# Fitting a minibinder to a helical face of an imine deaminase

How does a small protein grip a surface where charged, polar and greasy side chains lie side by side? Covering a polar group costs it contact with water, so a binder has to match chemistry as well as shape. That is the problem posed by a largely helical site on the reactive intermediate/imine deaminase of Hymenobacter crusticola.

Target sequence: MQVPASTGPYRPVVVAQNLFFFSGQTGQDPQTGRLVTGGVTAETHRILQTLKLRLQANHLTLRDVVNVTIYLTDMTHYVALNEVYRQYFTADFPARTCVAVTALPGQAQVEITLIAARP

Starting minibinder, 77 residues: GLENLSEEEIQKTLEEIVKMGVTLKRYLFTPEEIGQLAINDIREELDADEKEAKILYNIVKKMAKKEGLELPDFDEV

Predicted structure:
Amino acid sequence: MQVPASTGPYRPVVVAQNLFFFSGQTGQDPQTGRLVTGGVTAETHRILQTLKLRLQANHLTLRDVVNVTIYLTDMTHYVALNEVYRQYFTADFPARTCVAVTALPGQAQVEITLIAARP
Amino acid sequence: GLENLSEEEIQKTLEEIVKMGVTLKRYLFTPEEIGQLAINDIREELDADEKEAKILYNIVKKMAKKEGLELPDFDEV
Repeated sequence: MQVPASTGPYRPVVVAQNLFFFSGQTGQDPQTGRLVTGGVTAETHRILQTLKLRLQANHLTLRDVVNVTIYLTDMTHYVALNEVYRQYFTADFPARTCVAVTALPGQAQVEITLIAARP
Repeated sequence: GLENLSEEEIQKTLEEIVKMGVTLKRYLFTPEEIGQLAINDIREELDADEKEAKILYNIVKKMAKKEGLELPDFDEV
């Protein structure tokens, strides 16, 4: 699976000491660059699978994630978001914040950013 | 390597990988994407080398086919 190319003035990941700061990810289809169909559930699966690959490229796993920030365009998506999220984060949960925002890039309904730590 | 894991642990991990693949198909991941992600999960979760990953992926392919998910061959991913 390919990850979306970055076209903005930011890096997909920045490393400071043992901390890895991952740029926010939306549910873009890596081949078309368009938001996947299927709503917040499909977008969240695409996001988390993409972030798993970015972690793997840095020799990390979801188990190394210490902080998760979730942006939703509508808090009514919270339950559906969590149903997907618990399929990826199953134990030793990272710290997490989830907030509602007015809009996200590309009309995305969810965006997720991570901080991971190398032991 | 696989020698550090029980047969039960390996089977459980393969079942979880197939379950995720079926879910991802529902949400419009392509069979190629699902296959790549499954191989990555096999390598990461089971600490499998390439030979081991190929063997386990073929098992995942057979399990996935029973669930209606056709995955590409290991060498095609």

All structures and binding effects here are computed, and would need experiments to confirm them. Each variant is made from the working design, the best so far, and compared with it. Mutations are always in the binder, and target residues are identified as such.

## Helix 2 and its neighbours

Q36, on helix 2, rests against target M1 and hydrogen-bonds to its backbone. Assuming a variant with Q to L at position 36 were built, would it beat the starting design at binding?

Probably not; they are predicted to be about even, and Q36 stays. The leucine touches target L53 instead, so a nonpolar contact may roughly repay the lost hydrogen bond.

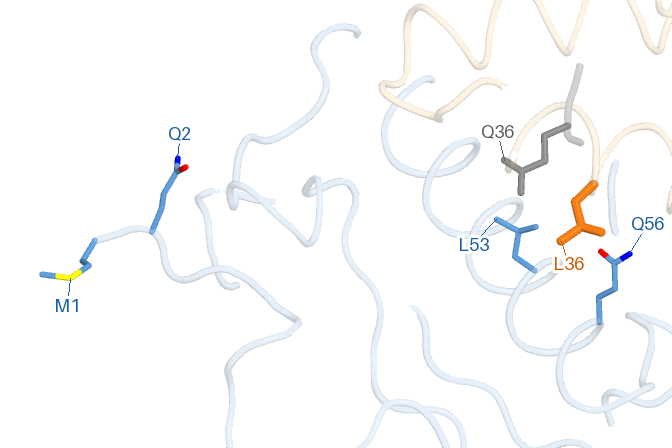
Q to L at position 36, with the old side chain gray, the new one orange, and target M1, Q2, L53 and Q56 blue. These views use one predicted model apiece and draw its polar contacts as dashes; only those that persist from model to model count as bonds in the text.

On helix 1, L24 touches target H45 and Q49, and Y27 touches target T41, A42 and H45. On helix 2, the backbone of N40 hydrogen-bonds to target Q56. True or false: L to D at position 24, Y to D at position 27 and N to P at position 40 would together boost affinity?

False; predicted affinity falls sharply, and no reliable bound arrangement emerges. Burying carboxylates and putting proline in a helix could both be costly, but their effects cannot be separated.

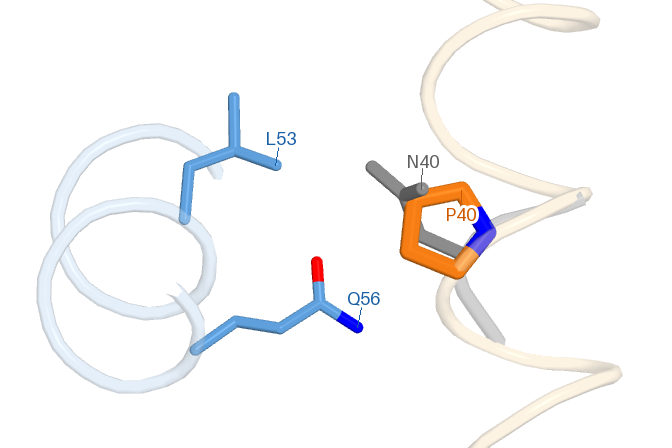
N to P at position 40, overlaid on the working design's pose beside target L53 and Q56.

L37, on helix 2, lies against target M1, Q49 and L53. How would you characterise the effect of L to N at position 37?

Strongly unfavourable: predicted binding suffers, and the binder's placement becomes uncertain. In this sequence, the small amide apparently fails to make up for leucine's packing.

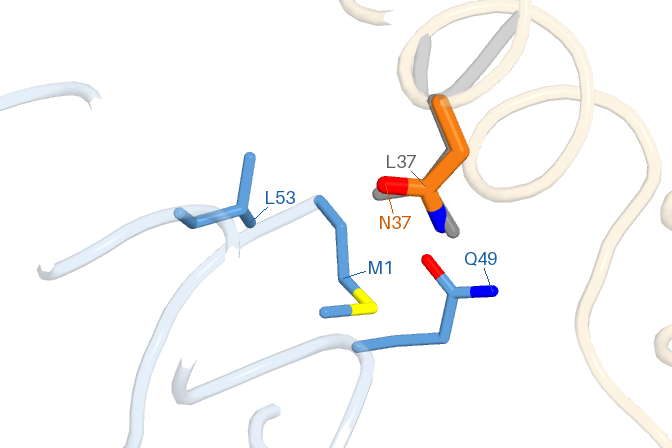
L to N at position 37, overlaid on the working design's pose beside target M1, Q49 and L53.

## The connecting loop and the surface around target H45

L28, in the loop between helices 1 and 2, only grazes target T37 and R46. Would a variant with L to K at position 28 outbind the working design?

Most likely, yes: it is predicted to bind better and becomes the working design. Lysine brushes the same residues just as lightly, so the contacts do not explain the gain.

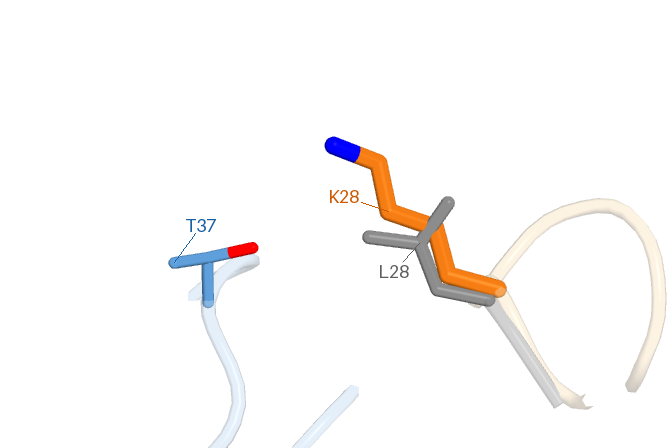
L to K at position 28, near target T37.

T23, on helix 1, sits against target H45. True or false: T to H at position 23 would raise affinity?

False; computed affinity drops steeply. The histidine keeps that contact and adds a hydrogen bond to target H45, while binder N40 gains a contact with target L53. The contacts leave the loss unexplained, though fitting and dehydrating a larger ring may cost more than the bond returns.

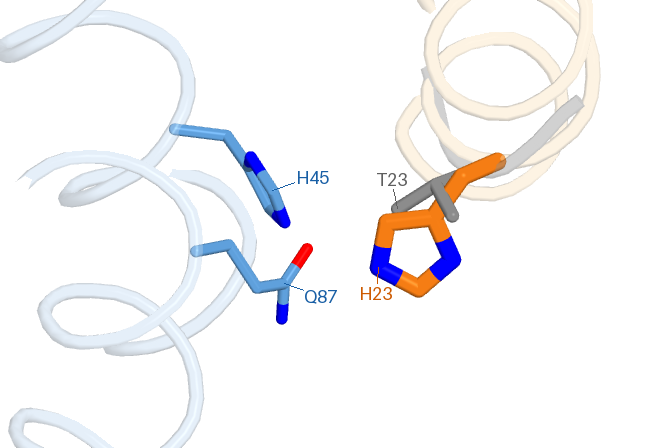
T to H at position 23, with target H45 and Q87.

In the working design, loop residue F29 nestles among target M1, H45, R46 and Q49. What is the effect of F to R at position 29?

Very unfavourable: modelled binding suffers, and no convincing complex forms. Arginine removes a nonpolar ring and would put positive charge near target R46, and either could hurt.

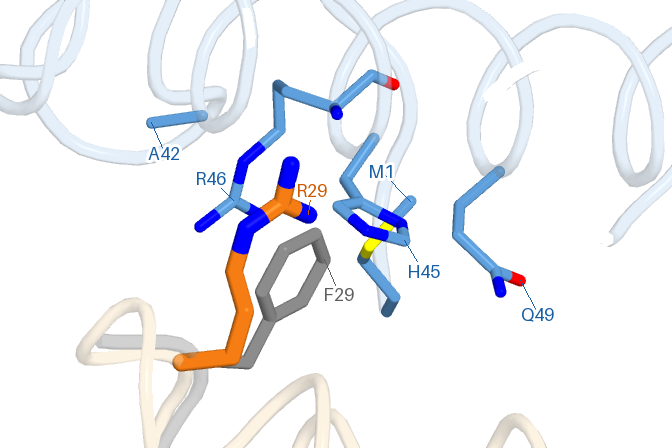
F to R at position 29, overlaid on the working design's pose among target M1, H45, R46 and Q49.

Suppose the same ring gives way to a neutral side chain, with F to Q at position 29. Would this variant beat the working design?

Probably not; it is predicted to fall far short, with no dependable placement. Since glutamine is uncharged, losing the ring's packing is the likelier common cause.

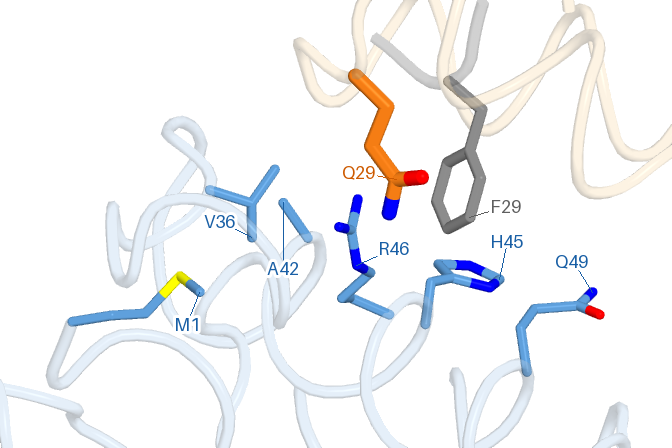
F to Q at position 29, among target M1, H45, R46 and Q49.

L24 meets target H45 and Q49, and N40 now leans on target Q56. E44, on helix 2, hydrogen-bonds to that glutamine and touches target T61. True or false: L to T at position 24, N to K at position 40 and E to T at position 44 would improve affinity?

False; expected affinity is far lower, and the binding geometry is unresolved. Threonine's short reach and modest helix propensity may contribute, but no single mutation can be blamed.

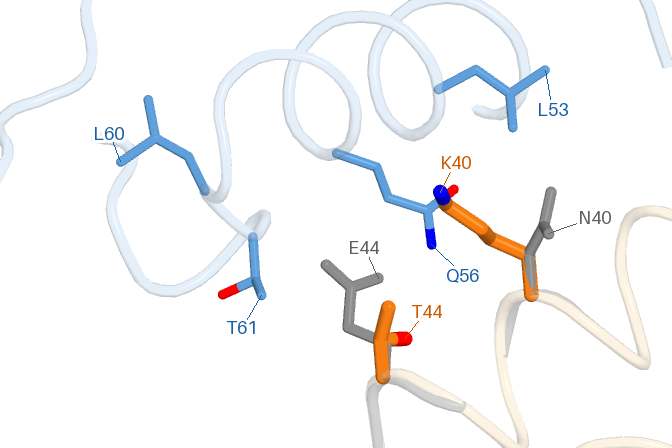
N to K at position 40 and E to T at position 44, overlaid on the working design's pose near target L53, Q56, L60 and T61.

Y27 covers target T41, A42 and H45; F29 meets target M1, H45, R46 and Q49; and L37 touches target M1, Q49 and L53. How does binding respond to Y to M at position 27, F to L at position 29 and L to V at position 37?

Very unfavourably, by prediction, and the binder finds no clear seat. All the replacements are nonpolar, which suggests that size and shape matter somewhere in this group.

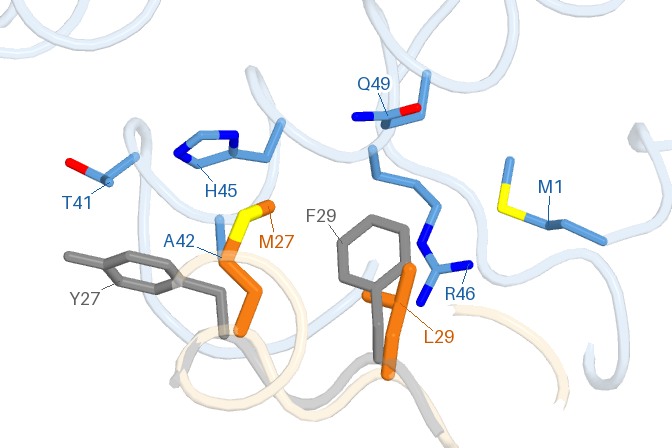
Y to M at position 27 and F to L at position 29, overlaid on the working design's pose near target T41, A42, H45, R46 and Q49.

## Helix 1 and the region of target R46

M20, on helix 1, lies against target Y88. If built, would a variant with M to N at position 20 bind better?

Probably not; it is computed to be far worse, with no trustworthy bound structure. Methionine's long, polarisable side chain plausibly suits the aromatic ring better than a short amide does.

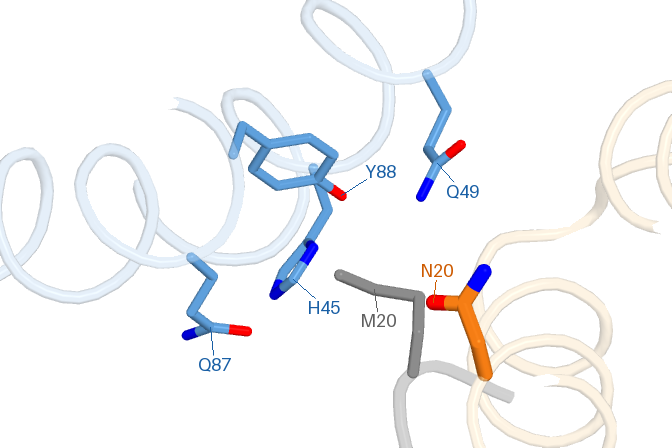
M to N at position 20, with target H45, Q49, Q87 and Y88.

L24 presses against target H45 and Q49. True or false: L to M at position 24 would boost affinity?

False; predicted affinity goes down a long way. Methionine keeps the contact with target Q49 but loses target H45, suggesting that leucine's branched shape matters beyond its greasiness.

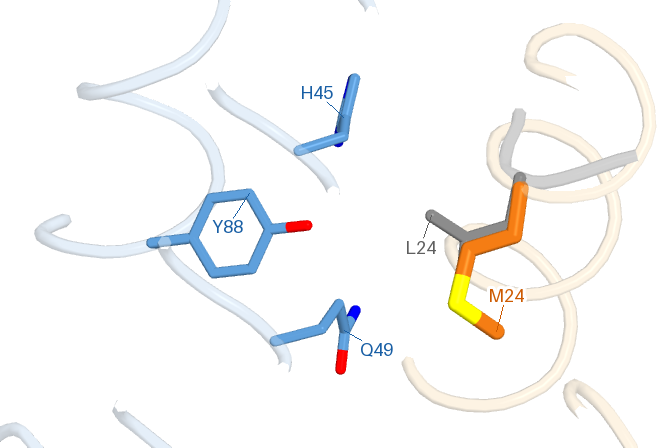
L to M at position 24, with target H45, Q49 and Y88.

E33, on helix 2, forms a salt bridge with target R46, touches target M1 and lies near the like charge of target D29. How would you characterise E to A at position 33?

Strongly unfavourable: computed binding suffers. Alanine retains only the contact with target M1, so the salt bridge seems worth more than any relief from repulsion.

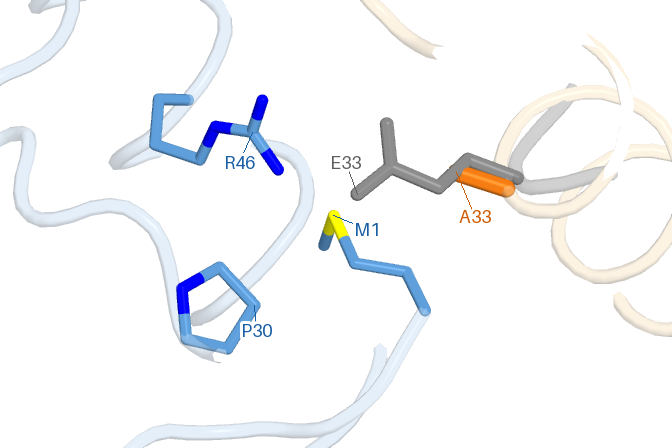
E to A at position 33, with target M1, P30 and R46.

L24 and F29 share target H45 and Q49, while F29 and E33 share target M1 and R46. Would a variant with L to K at position 24, F to Q at position 29 and E to W at position 33 beat the working design?

Probably not; it is predicted to fall far short and cannot be placed reliably. The glutamine mutation is damaging alone and may be explanation enough, leaving the other effects unknown.

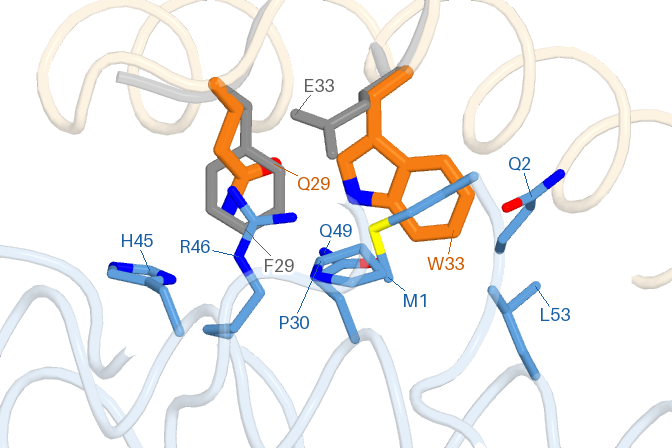
F to Q at position 29 and E to W at position 33, overlaid on the working design's pose near target M1, P30, H45, R46 and Q49.

K19, on helix 1, makes no lasting contact with the target. True or false: K to E at position 19 would increase affinity?

False; modelled affinity stays about level, and K19 is kept. Glutamate finds no steady partner either, which probably explains why reversing the charge matters little.

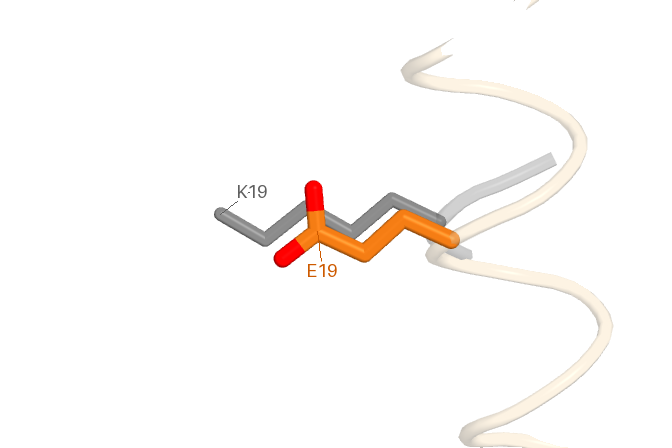
K to E at position 19, with no target residue close enough to draw.

Consider L24 again, against target H45 and Q49. What does L to H at position 24 do to binding?

It is very unfavourable: predicted binding suffers, and the complex is poorly defined. A flat, polar ring presumably cannot reproduce leucine's fit, in keeping with the methionine result.

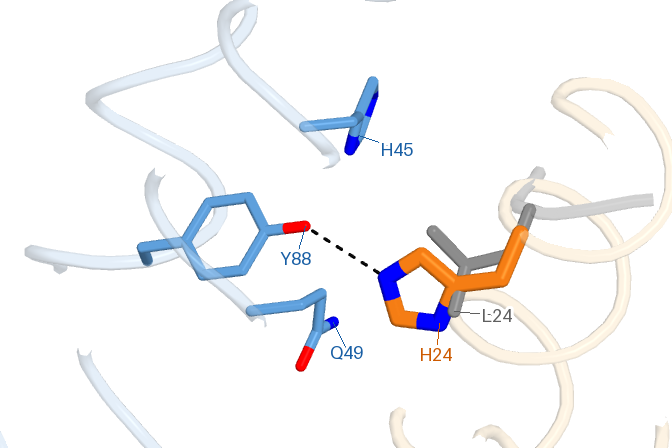
L to H at position 24, with target H45, Q49 and Y88.

## Along helix 2 and the binder's outer surface

L37 still touches target M1, Q49 and L53 in the working design, which carries K28. Assuming L to N at position 37 were made here, would the variant bind better?

Most likely, yes: predicted binding improves, and this becomes the working design. N37 stays against target Q49 and hydrogen-bonds to target K52, which may repay the lost nonpolar contacts. The same mutation fares far worse with L28, and the contacts do not reveal why position 28 makes that difference. A mutation's result in one sequence need not carry over to another.

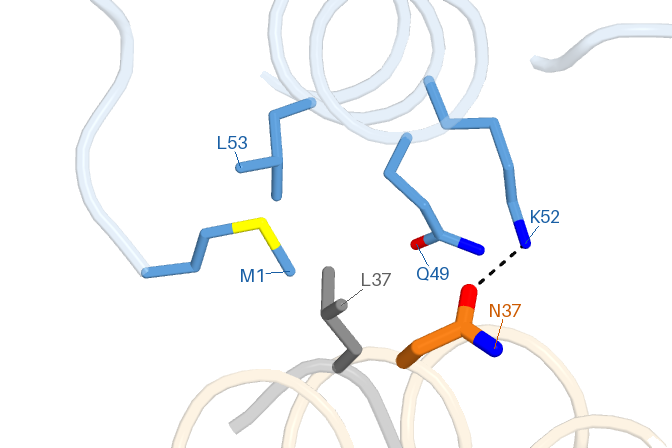
L to N at position 37, with target M1, Q49, K52 and L53.

K25, on helix 1, has no consistent partner on the target. True or false: K to A at position 25 would boost affinity?

False; expected affinity is roughly unchanged, and K25 stays. Alanine makes no steady contact either, so this side chain probably contributes little to the interface.

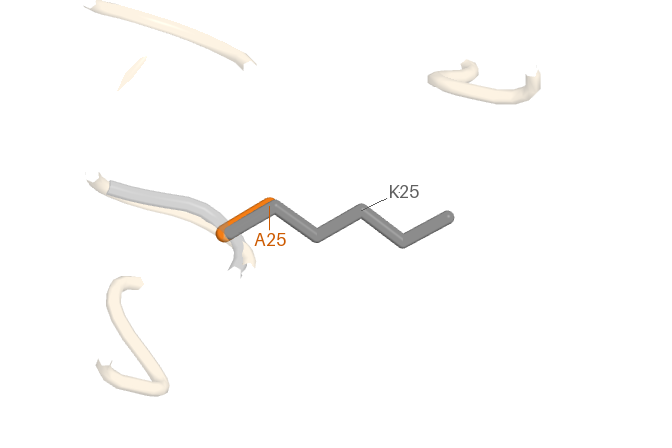
K to A at position 25, with no target residue near enough to show.

E45, on helix 2, forms a salt bridge with target R63. How would you characterise E to D at position 45?

Neutral: computed binding is essentially unaltered, and E45 is retained. Aspartate preserves the bridge, perhaps because the flexible arginine accommodates a shorter partner.

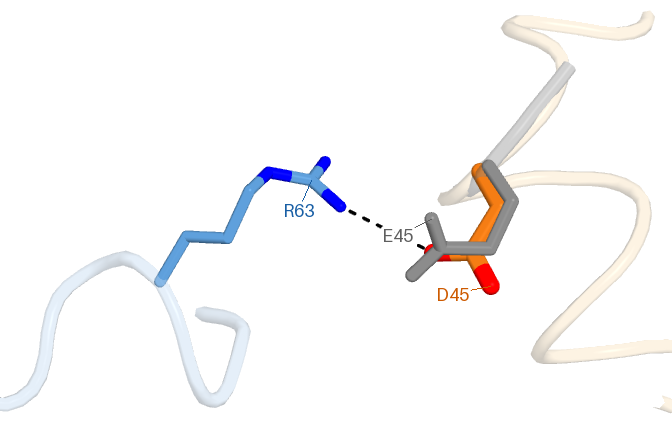
E to D at position 45, with target R63.

L5 in a loop, Q36 on helix 2 and K62 on helix 3 all lack steady target contacts in the working design. Would a variant with L to F at position 5, Q to L at position 36 and K to E at position 62 beat it?

Most likely, yes: predicted binding improves, and all three mutations are carried forward. L36 settles against target M1 and L53, while binder E33 loses touch with target M1. Neither F5 nor E62 engages the target steadily. L36 may cover nonpolar surface that L37 once occupied, which would fit its neutral effect when L37 is present, but no variant isolates its share of this gain.

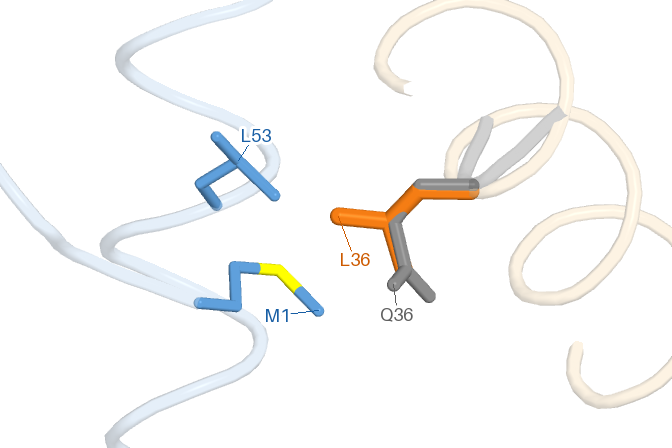
Q to L at position 36, with target M1 and L53.

## The whole interface

The best design combines L to F at position 5, L to K at position 28, Q to L at position 36, L to N at position 37 and K to E at position 62. It is predicted to bind far better than the start, with a confidently modelled interface.

Final sequence: GLENFSEEEIQKTLEEIVKMGVTLKRYKFTPEEIGLNAINDIREELDADEKEAKILYNIVKEMAKKEGLELPDFDEV

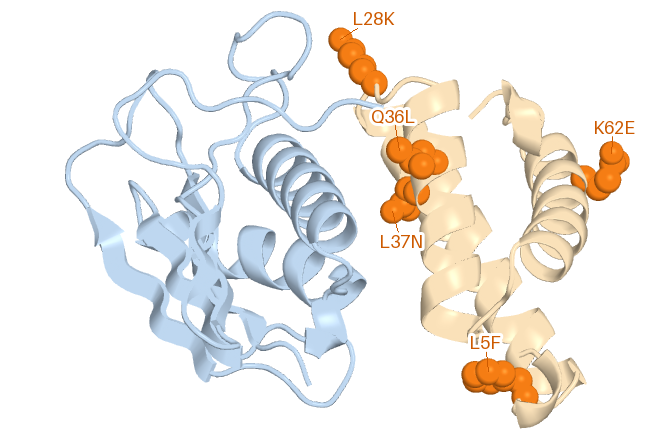
The final complex, with the target pale blue, the binder pale orange and the side chains that differ from the start as orange spheres.

What does this target want from a binder? The predictions favour closely fitted packing around target H45 and Q49: a small threonine at position 23, a branched leucine at 24 and an aromatic ring at 29, with methionine at 20 reaching target Y88. Y27 belongs to this patch too, though it is never mutated alone.

Along helix 2, they favour an acid at position 33 facing target R46. With K28 present, they prefer asparagine at 37, hydrogen-bonded to target K52, and the best design pairs it with leucine at 36 against target M1 and L53. Either acid serves at position 45, opposite target R63. N40, D41 and E44 meet target Q56, K52 and T61 respectively, but their individual worth is untested.

The predictions argue against polar or charged replacements at positions 20, 24 and 29, histidine at 23, and removing the acid at 33. Even a mild nonpolar swap is disfavoured at position 24, whereas positions 19 and 25, outside the interface, tolerate the mutations tried.